Antibody replacements against a charged helical site on a nucleotide pyrophosphohydrolase

A helical surface crowded with lysines and acidic residues poses an awkward chemical problem. A charged side chain brought in to pair with one residue may land beside another that repels it, and only a few leucines offer a wholly nonpolar foothold. An antibody Fv faced such a site on a nucleotide pyrophosphohydrolase from Flavobacteriales.

Target sequence: MDKKKILQLILEERQKQDEKWGEQNHNIYKWLAILGEEVGEVNKAVLEDNYKDVIDELVQIGAVTVAMIESLERNRK

Starting heavy and light variable domains: VH: EVTLKESGPALVKPTQTLTLTCTFSGFDDDTDRVKDGWIRQPPGKALEWLANIDWDDDKFYNPSLKNRLTISKDTSKNQVVLTMTNMDPVDTATYYCARSSVVEGSVWGQGTMVTVSS VL: DIQMTQSPSSLSASVGDRVTITCLASEDIFELLAWYQQKPGKAPKLLIYAADDLGSGVPSRFSGSGSGTDYTLTISSLQPEDFATYYCQQDLRTPLTFGGGTKVEIK

Folding the sequences together gives this model.
């Protein structure tokens, strides 16, 4: 799977987040807590020796990172 | 390789509920981030997306039909099921199921014609 | 919703011609675009996904290109079996939407 496909998976998940939850605006500390939760899911998948779940949770981290940047830019002053 | 086949009634009366089943053969359960869904095509008209159910069981519906549609999957039978309530003659179409992913594209069933008339 | 505008709605061409069909999205779809071929009475068949990736078993005379809002399907040398209707579809955001179709007729 090449770089373009990986970025398209992250974008797919990012779009799904908006469809599920709408536009999200959080302060940086809340965003970091959300990101930390997703890292915990990666760690869980690693401990369970589940390679497919590791990839899926990394895509989640990518999507959360995109949402975080978008939120911070919207609230830039 | 996965093969999809639609099944359900060919004729439905107005106001009745349509139930369509898509059966998957030869697929691998470990397929990354697949989306299974339904598309319809009225005779001589363009394709219209109806609903998807994603690999993580999230469900998405065409907003113009959202209150009429329910999608689910039964992994024990390798099936995805669509129900559509309050059928009307304008819903006469060929109904297709399809599986898609960003990585591999899509595979479609052969389609099943559903006629809605008195 | 993302609107897909497909042009032309129909065309006639001779065997051996280079044929180009265009699809315009109402917003950037990040190359999450598929092209389908549909013959009368048959299910749509995937030709191109992710804007430029060839579907399994699809002849190399079919190619896709484009980015942003503008996408193109090219048939480099039209064959008699290419008589069909062609559809584009965006796969970025629900509701997933299709172009209106391009009917290709062979002279």

Residues were numbered sequentially along each chain, without an antibody numbering scheme. All structures were predicted, and each outcome came from comparing computed assessments of the interface, with nothing measured.

In the starting model, the heavy chain set basic residues against target Glu12, Glu13 and Asp56, and acidic residues against target Lys16 and Lys20. The light chain met target Lys4, Lys5, Gln8, Leu11, Gln15 and Glu19. Each variant was made from, and compared with, the best design so far, called the incumbent.

The replacement of light aspartate 52 to glutamate was predicted to be harmless but brought no advantage, so the starting design stayed. Either acid formed a salt bridge with target Lys4, which suggested that the flexible lysine could accommodate a partner one methylene longer.

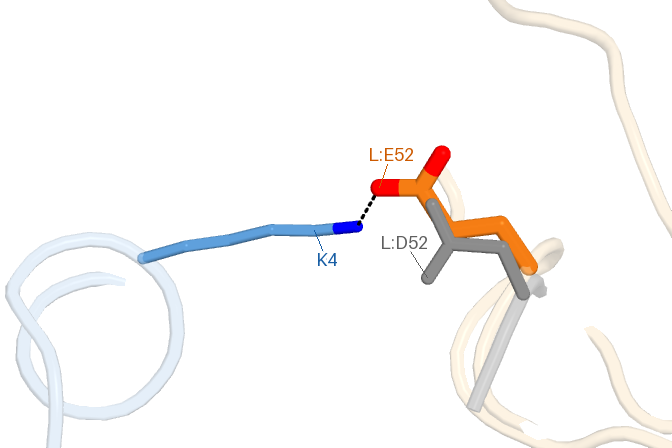
Light aspartate 52 to glutamate beside target Lys4, with the old side chain gray, the new one orange and target residues blue. In every panel, a dashed line is a polar contact in that particular model; a bond that most other predictions lack is treated as absent in the text.

A variant combining light aspartate 53 to glycine with light arginine 93 to glutamine underperformed severely in silico and was discarded. Light Asp53 had formed a salt bridge with target Lys5, whereas light Arg93 had only grazed target Gln15 and Glu19. The variant could not be placed reliably on the target. Loss of the acid was a plausible cause, but the two replacements were not tested separately.

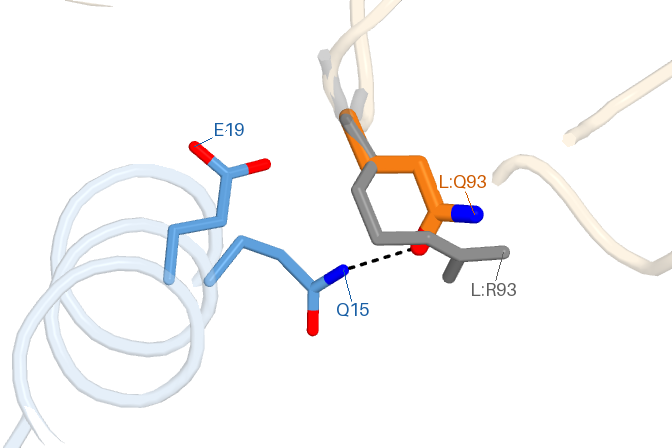
Light arginine 93 to glutamine, with target Gln15 and Glu19.

Changing heavy aspartate 56 to glutamate was predicted to be helpful, and this variant became the incumbent. The salt bridge with target Lys16 persisted, although the new carboxylate also approached the like charges of target Glu13 and Asp56. A longer reach may have improved the pairing with the lysine, but the contacts alone did not explain the gain.

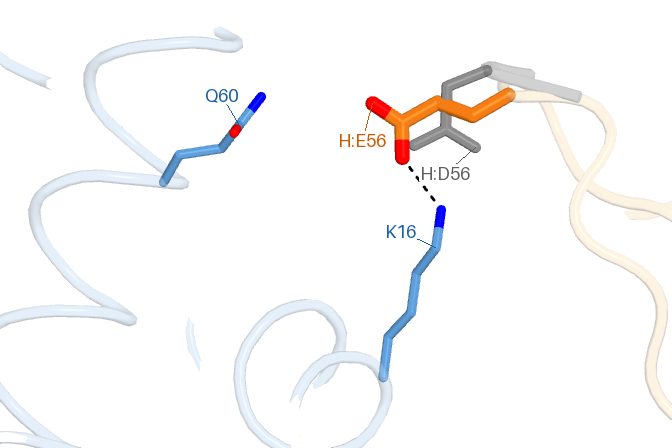
Heavy aspartate 56 to glutamate, with target Lys16 and Gln60.

Light arginine 93 to aspartate underperformed the incumbent in silico and was dropped. The arginine had made only marginal contact with target Gln15, while the aspartate brought a negative charge close to target Glu19. Repulsion was the likely cost, since charges can act on one another even where side chains share little surface.

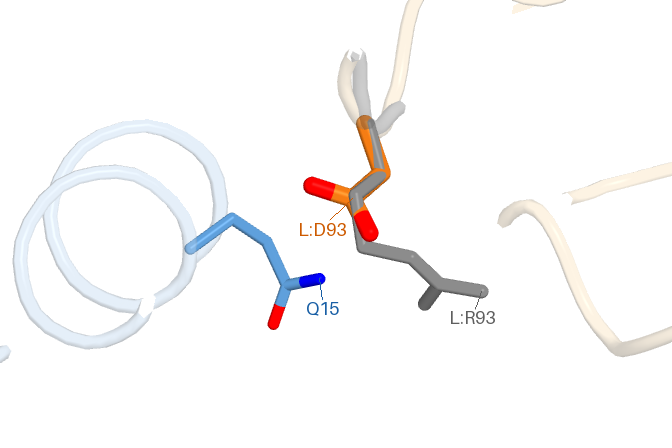
Light arginine 93 to aspartate, with target Gln15.

Heavy aspartate 54 to glutamate was predicted to be harmful and was not kept. The glutamate still paired with target Lys16, but neighbouring heavy Glu56 lost its own bridge to that lysine. New contacts elsewhere, including heavy Asp30 against target Lys52, did not compensate. The acids around this lysine seemed to work as a group, in which lengthening one could displace another.

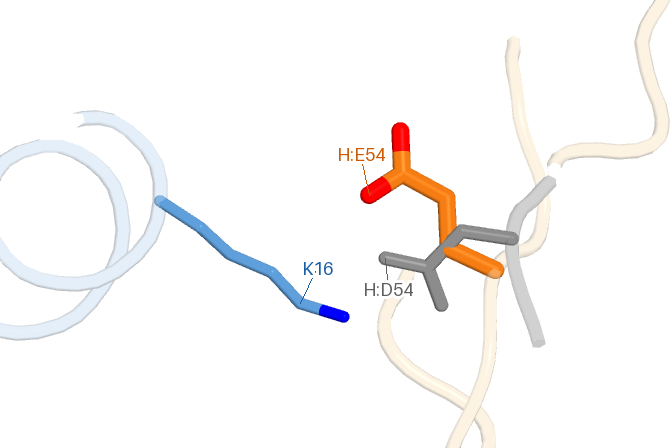
Heavy aspartate 54 to glutamate, with target Lys16.

The variant carrying heavy arginine 33 to lysine underperformed in silico, so arginine was retained. It had formed salt bridges with target Glu12, Glu13 and Asp56, whereas the lysine merely rested against target Asp56. Because the charge was unchanged, shape probably mattered: a broad guanidinium group can engage several carboxylates more readily than a compact ammonium group can.

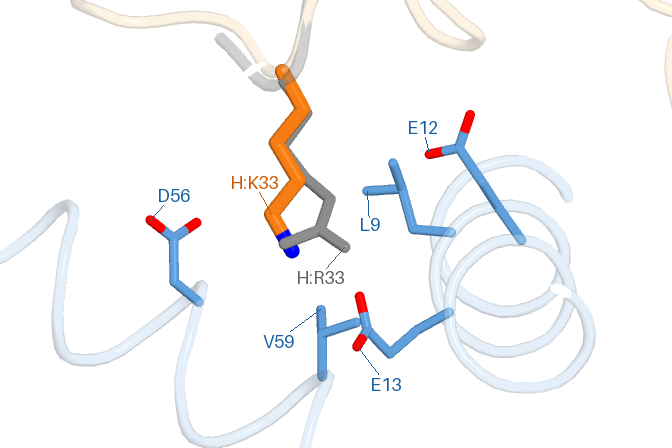
Heavy arginine 33 to lysine, with target Leu9, Glu12, Glu13, Asp56 and Val59.

Together, heavy tryptophan 55 to arginine and heavy valine 103 to tryptophan were predicted to be very harmful, and neither was carried forward. Heavy Trp55 had lain against target Glu12, and heavy Val103 had just reached target Met1 and Lys5. No dependable model of the new complex emerged. Removing an aromatic face, crowding a small residue's space, or both could have been responsible.

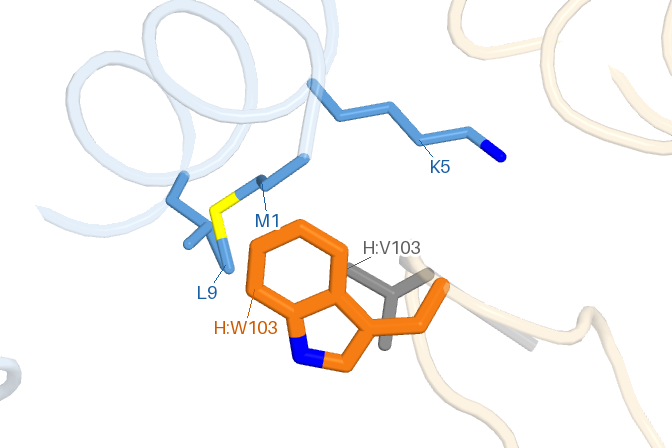
Heavy valine 103 to tryptophan, with target Met1, Lys5 and Leu9.

Light leucine 32 to arginine outperformed the incumbent in silico and was carried forward alongside heavy Glu56. The leucine had simply leaned on target Gln8. The arginine made a hydrogen bond to that glutamine, lay against target Leu11 and formed a salt bridge with target Glu12. Its hydrocarbon stem and polar tip appeared well suited to this mixed patch. Nearby, target Lys4 lost its bridge with light Glu31 and gained one with light Asp53.

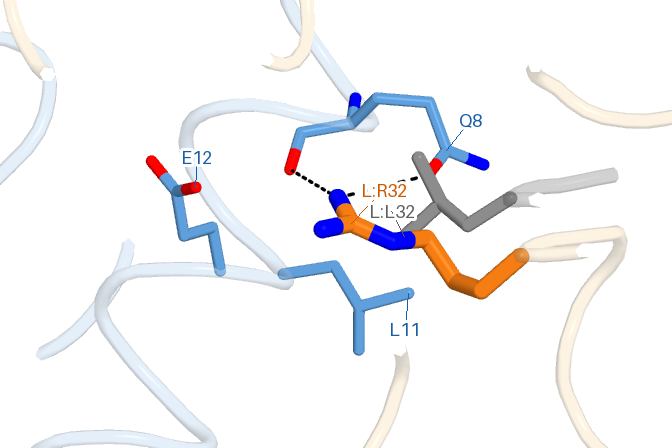
Light leucine 32 to arginine, with target Gln8, Leu11 and Glu12.

Changing heavy threonine 31 to asparagine made no appreciable difference in silico, and the incumbent stood. Neither side chain held a consistent contact with the target, which probably explained the tolerance. Contacts gained elsewhere, such as heavy Val103 against target Leu9, brought no clear benefit.

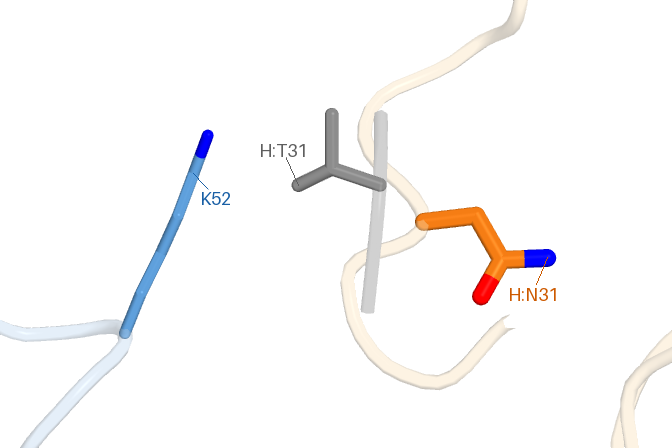
Heavy threonine 31 to asparagine, with target Lys52.

A variant with heavy glutamate 56 to glycine and heavy phenylalanine 60 to proline underperformed in silico and was set aside. The glutamate had bridged to target Lys16, and the phenylalanine had covered parts of target Lys16 and Glu19. Neither new residue kept a lasting contact, and heavy Asp58 also lost its bridge to target Lys20. Missing side-chain contacts or an altered loop backbone could have caused the decline, which could not be assigned to either replacement alone.

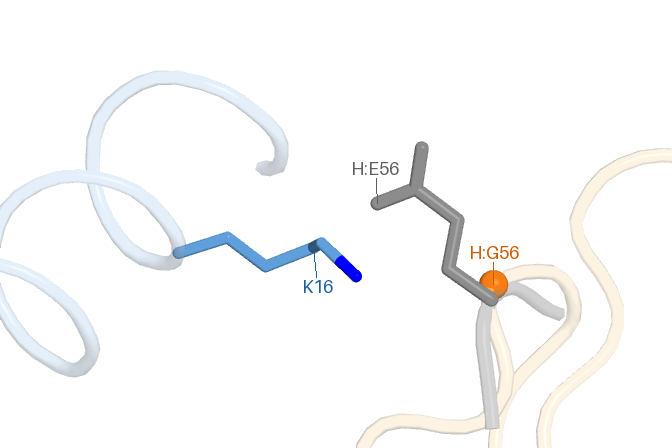
Heavy glutamate 56 to glycine, with target Lys16.

Light aspartate 52 to isoleucine was predicted to be harmless, though it did not displace the incumbent. The salt bridge with target Lys4 gave way to a glancing contact, and light Asp53 lost its bridge to the same lysine. Meanwhile heavy Val103 gained contacts with target Lys5 and Leu9. These may have compensated, or the pairing with target Lys4 may have contributed little in the first place.

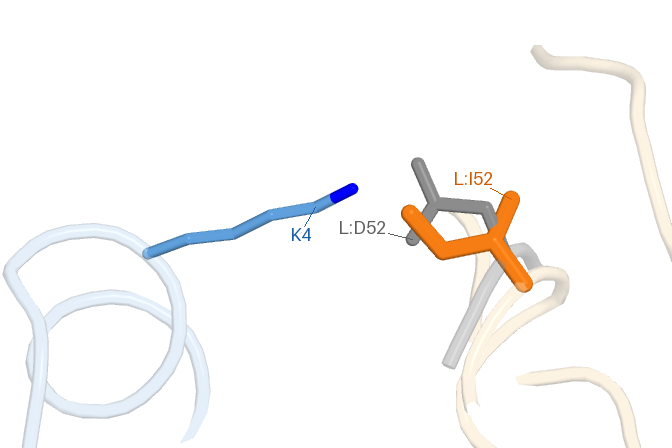
Light aspartate 52 to isoleucine, with target Lys4.

The replacement of light arginine 93 to serine ran level with the incumbent in silico and was not adopted. Both residues only brushed target Gln15 and Glu19. Since a small neutral residue was tolerated, the earlier penalty for aspartate probably arose from adding a negative charge more than from losing a positive one.

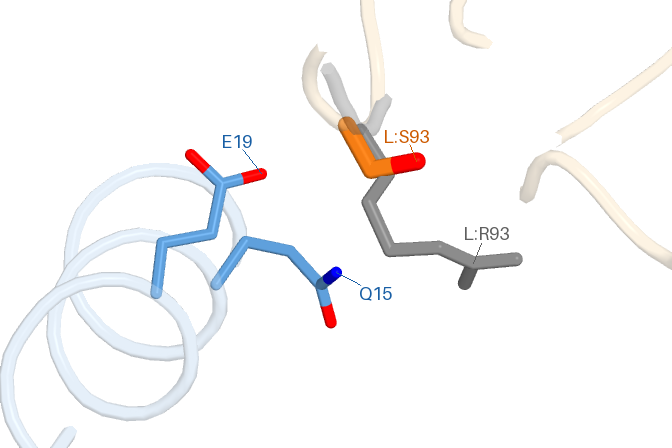
Light arginine 93 to serine, with target Gln15 and Glu19.

Light threonine 94 to histidine was predicted to be neutral, leaving the incumbent in place. Histidine preserved the threonine's close contact and hydrogen bonding with target Glu19, including a bond made through the backbone. A main-chain bond can survive a change of side chain, and imidazole could apparently stand in for the hydroxyl.

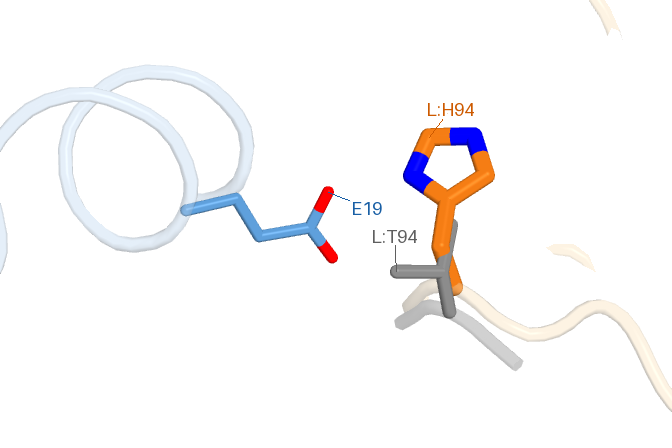
Light threonine 94 to histidine, with target Glu19.

Combining light phenylalanine 30 to arginine with light aspartate 53 to glutamate produced no clear change in silico, and the pair was not kept. Like the phenylalanine, light Arg30 made a backbone hydrogen bond to target Gln8 and lay against target Leu11. Light Glu53 kept the bridge to target Lys4, lost that to target Lys5 and approached the like charge of target Asp2. New contacts between heavy Val103 and target Lys5 may have offset those costs.

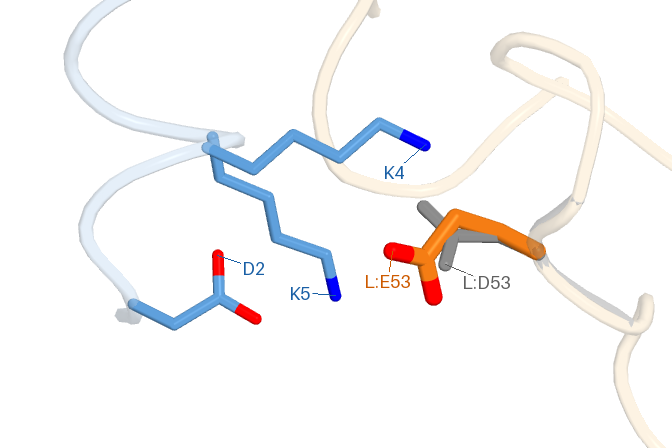
Light aspartate 53 to glutamate, with target Asp2, Lys4 and Lys5.

The variant carrying light leucine 92 to phenylalanine and light arginine 93 to lysine outperformed the incumbent in silico and took its place. Light Phe92 sat against target Leu11 and Gln15 as the leucine had, while light Lys93, like the arginine, stayed at the fringe of target Gln15 and Glu19. Heavy Val103 gained contact with target Leu9. Fuller coverage by the aromatic ring was a reasonable explanation, although neither replacement was tested alone.

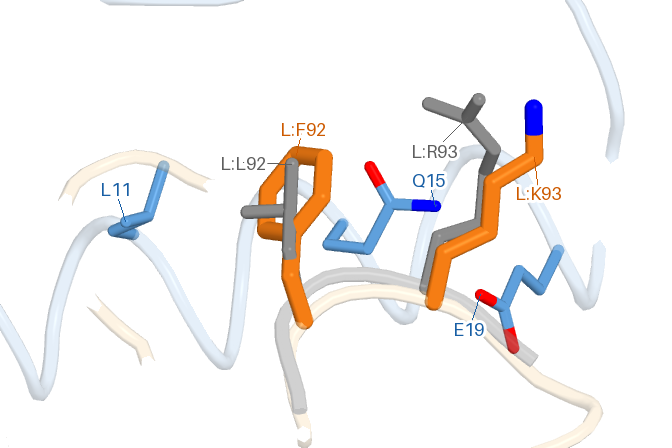
Light leucine 92 to phenylalanine and light arginine 93 to lysine, with target Leu11, Gln15 and Glu19.

Light phenylalanine 92 to proline was predicted to be strongly harmful and was rejected. The phenylalanine had covered target Leu11 and Gln15, but proline lost the leucine and scarcely reached the glutamine. This pointed to a need for nonpolar bulk here, although proline's constrained backbone might also have distorted the loop.

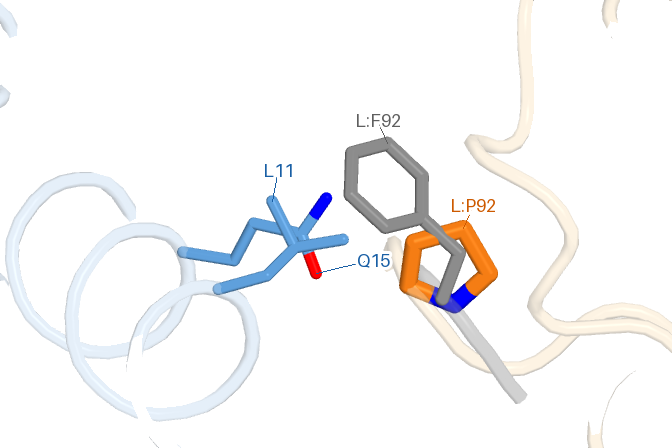
Light phenylalanine 92 to proline, with target Leu11 and Gln15.

Heavy aspartate 58 to glutamine, made together with light phenylalanine 92 to histidine, underperformed by a wide margin in silico, and the incumbent remained. Heavy Gln58 still touched target Lys16 but lacked the aspartate's salt bridges to target Lys16 and Lys20. The smaller, more polar light His92 kept only faint contact with target Leu11 and Gln15. Charge pairing and nonpolar contact thus diminished together, and their shares of the loss were unresolved.

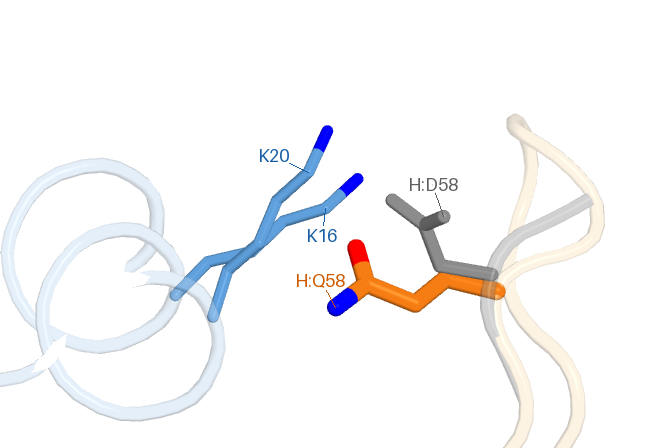
Heavy aspartate 58 to glutamine, with target Lys16 and Lys20.

Changing heavy lysine 35 to arginine was predicted to be harmless but no improvement, so the lysine stayed. Arginine kept the salt bridge with target Glu12 and added closer contact with it, while light Tyr49 lost contact with target Lys5. In contrast to heavy position 33, this position seemed to be served equally by either base.

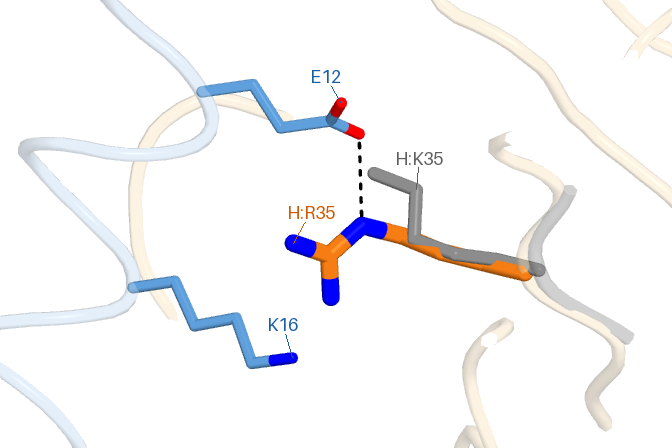
Heavy lysine 35 to arginine, with target Glu12 and Lys16.

The best design overall carried heavy aspartate 56 to glutamate, light leucine 32 to arginine, light leucine 92 to phenylalanine and light arginine 93 to lysine. It greatly outperformed the starting design in silico, and its interface was predicted with confidence.

Final heavy and light variable domains: VH: EVTLKESGPALVKPTQTLTLTCTFSGFDDDTDRVKDGWIRQPPGKALEWLANIDWEDDKFYNPSLKNRLTISKDTSKNQVVLTMTNMDPVDTATYYCARSSVVEGSVWGQGTMVTVSS VL: DIQMTQSPSSLSASVGDRVTITCLASEDIFERLAWYQQKPGKAPKLLIYAADDLGSGVPSRFSGSGSGTDYTLTISSLQPEDFATYYCQQDFKTPLTFGGGTKVEIK

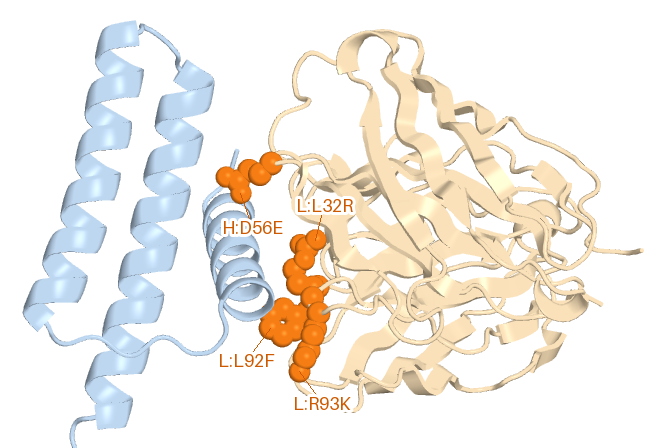
The whole final complex, with the target pale blue, the binder pale orange and side chains that differ from the start as orange spheres.

On the heavy chain, the predictions favored an acidic cluster facing target Lys16 and Lys20, with aspartate at position 54, glutamate at 56 and, on less direct evidence, aspartate at 58. For the target's acidic patch they favored arginine specifically at heavy 33 and either base at heavy 35. Heavy Trp55 and Phe60 supplied aromatic surface along target Glu12 and Lys16, and heavy Val102 and Val103 covered target Leu9, although none of these was varied alone.

On the light chain, the predictions favored arginine at 32, whose contacts with target Gln8 and Leu11 persisted in the final model even though its bridge to target Glu12 did not. They also favored a large nonpolar residue at light 92, best as phenylalanine beside Lys93, and probably an acid at light 53 near target Lys4 and Lys5. Light 52 and heavy 31 tolerated the replacements tried, and either threonine or histidine at light 94 could pair with target Glu19. The choices to avoid were an acid at light 93, proline at light 92, lysine at heavy 33, glutamate at heavy 54, and paired replacements that stripped acids or aromatic rings from the heavy loop spanning positions 54 to 60.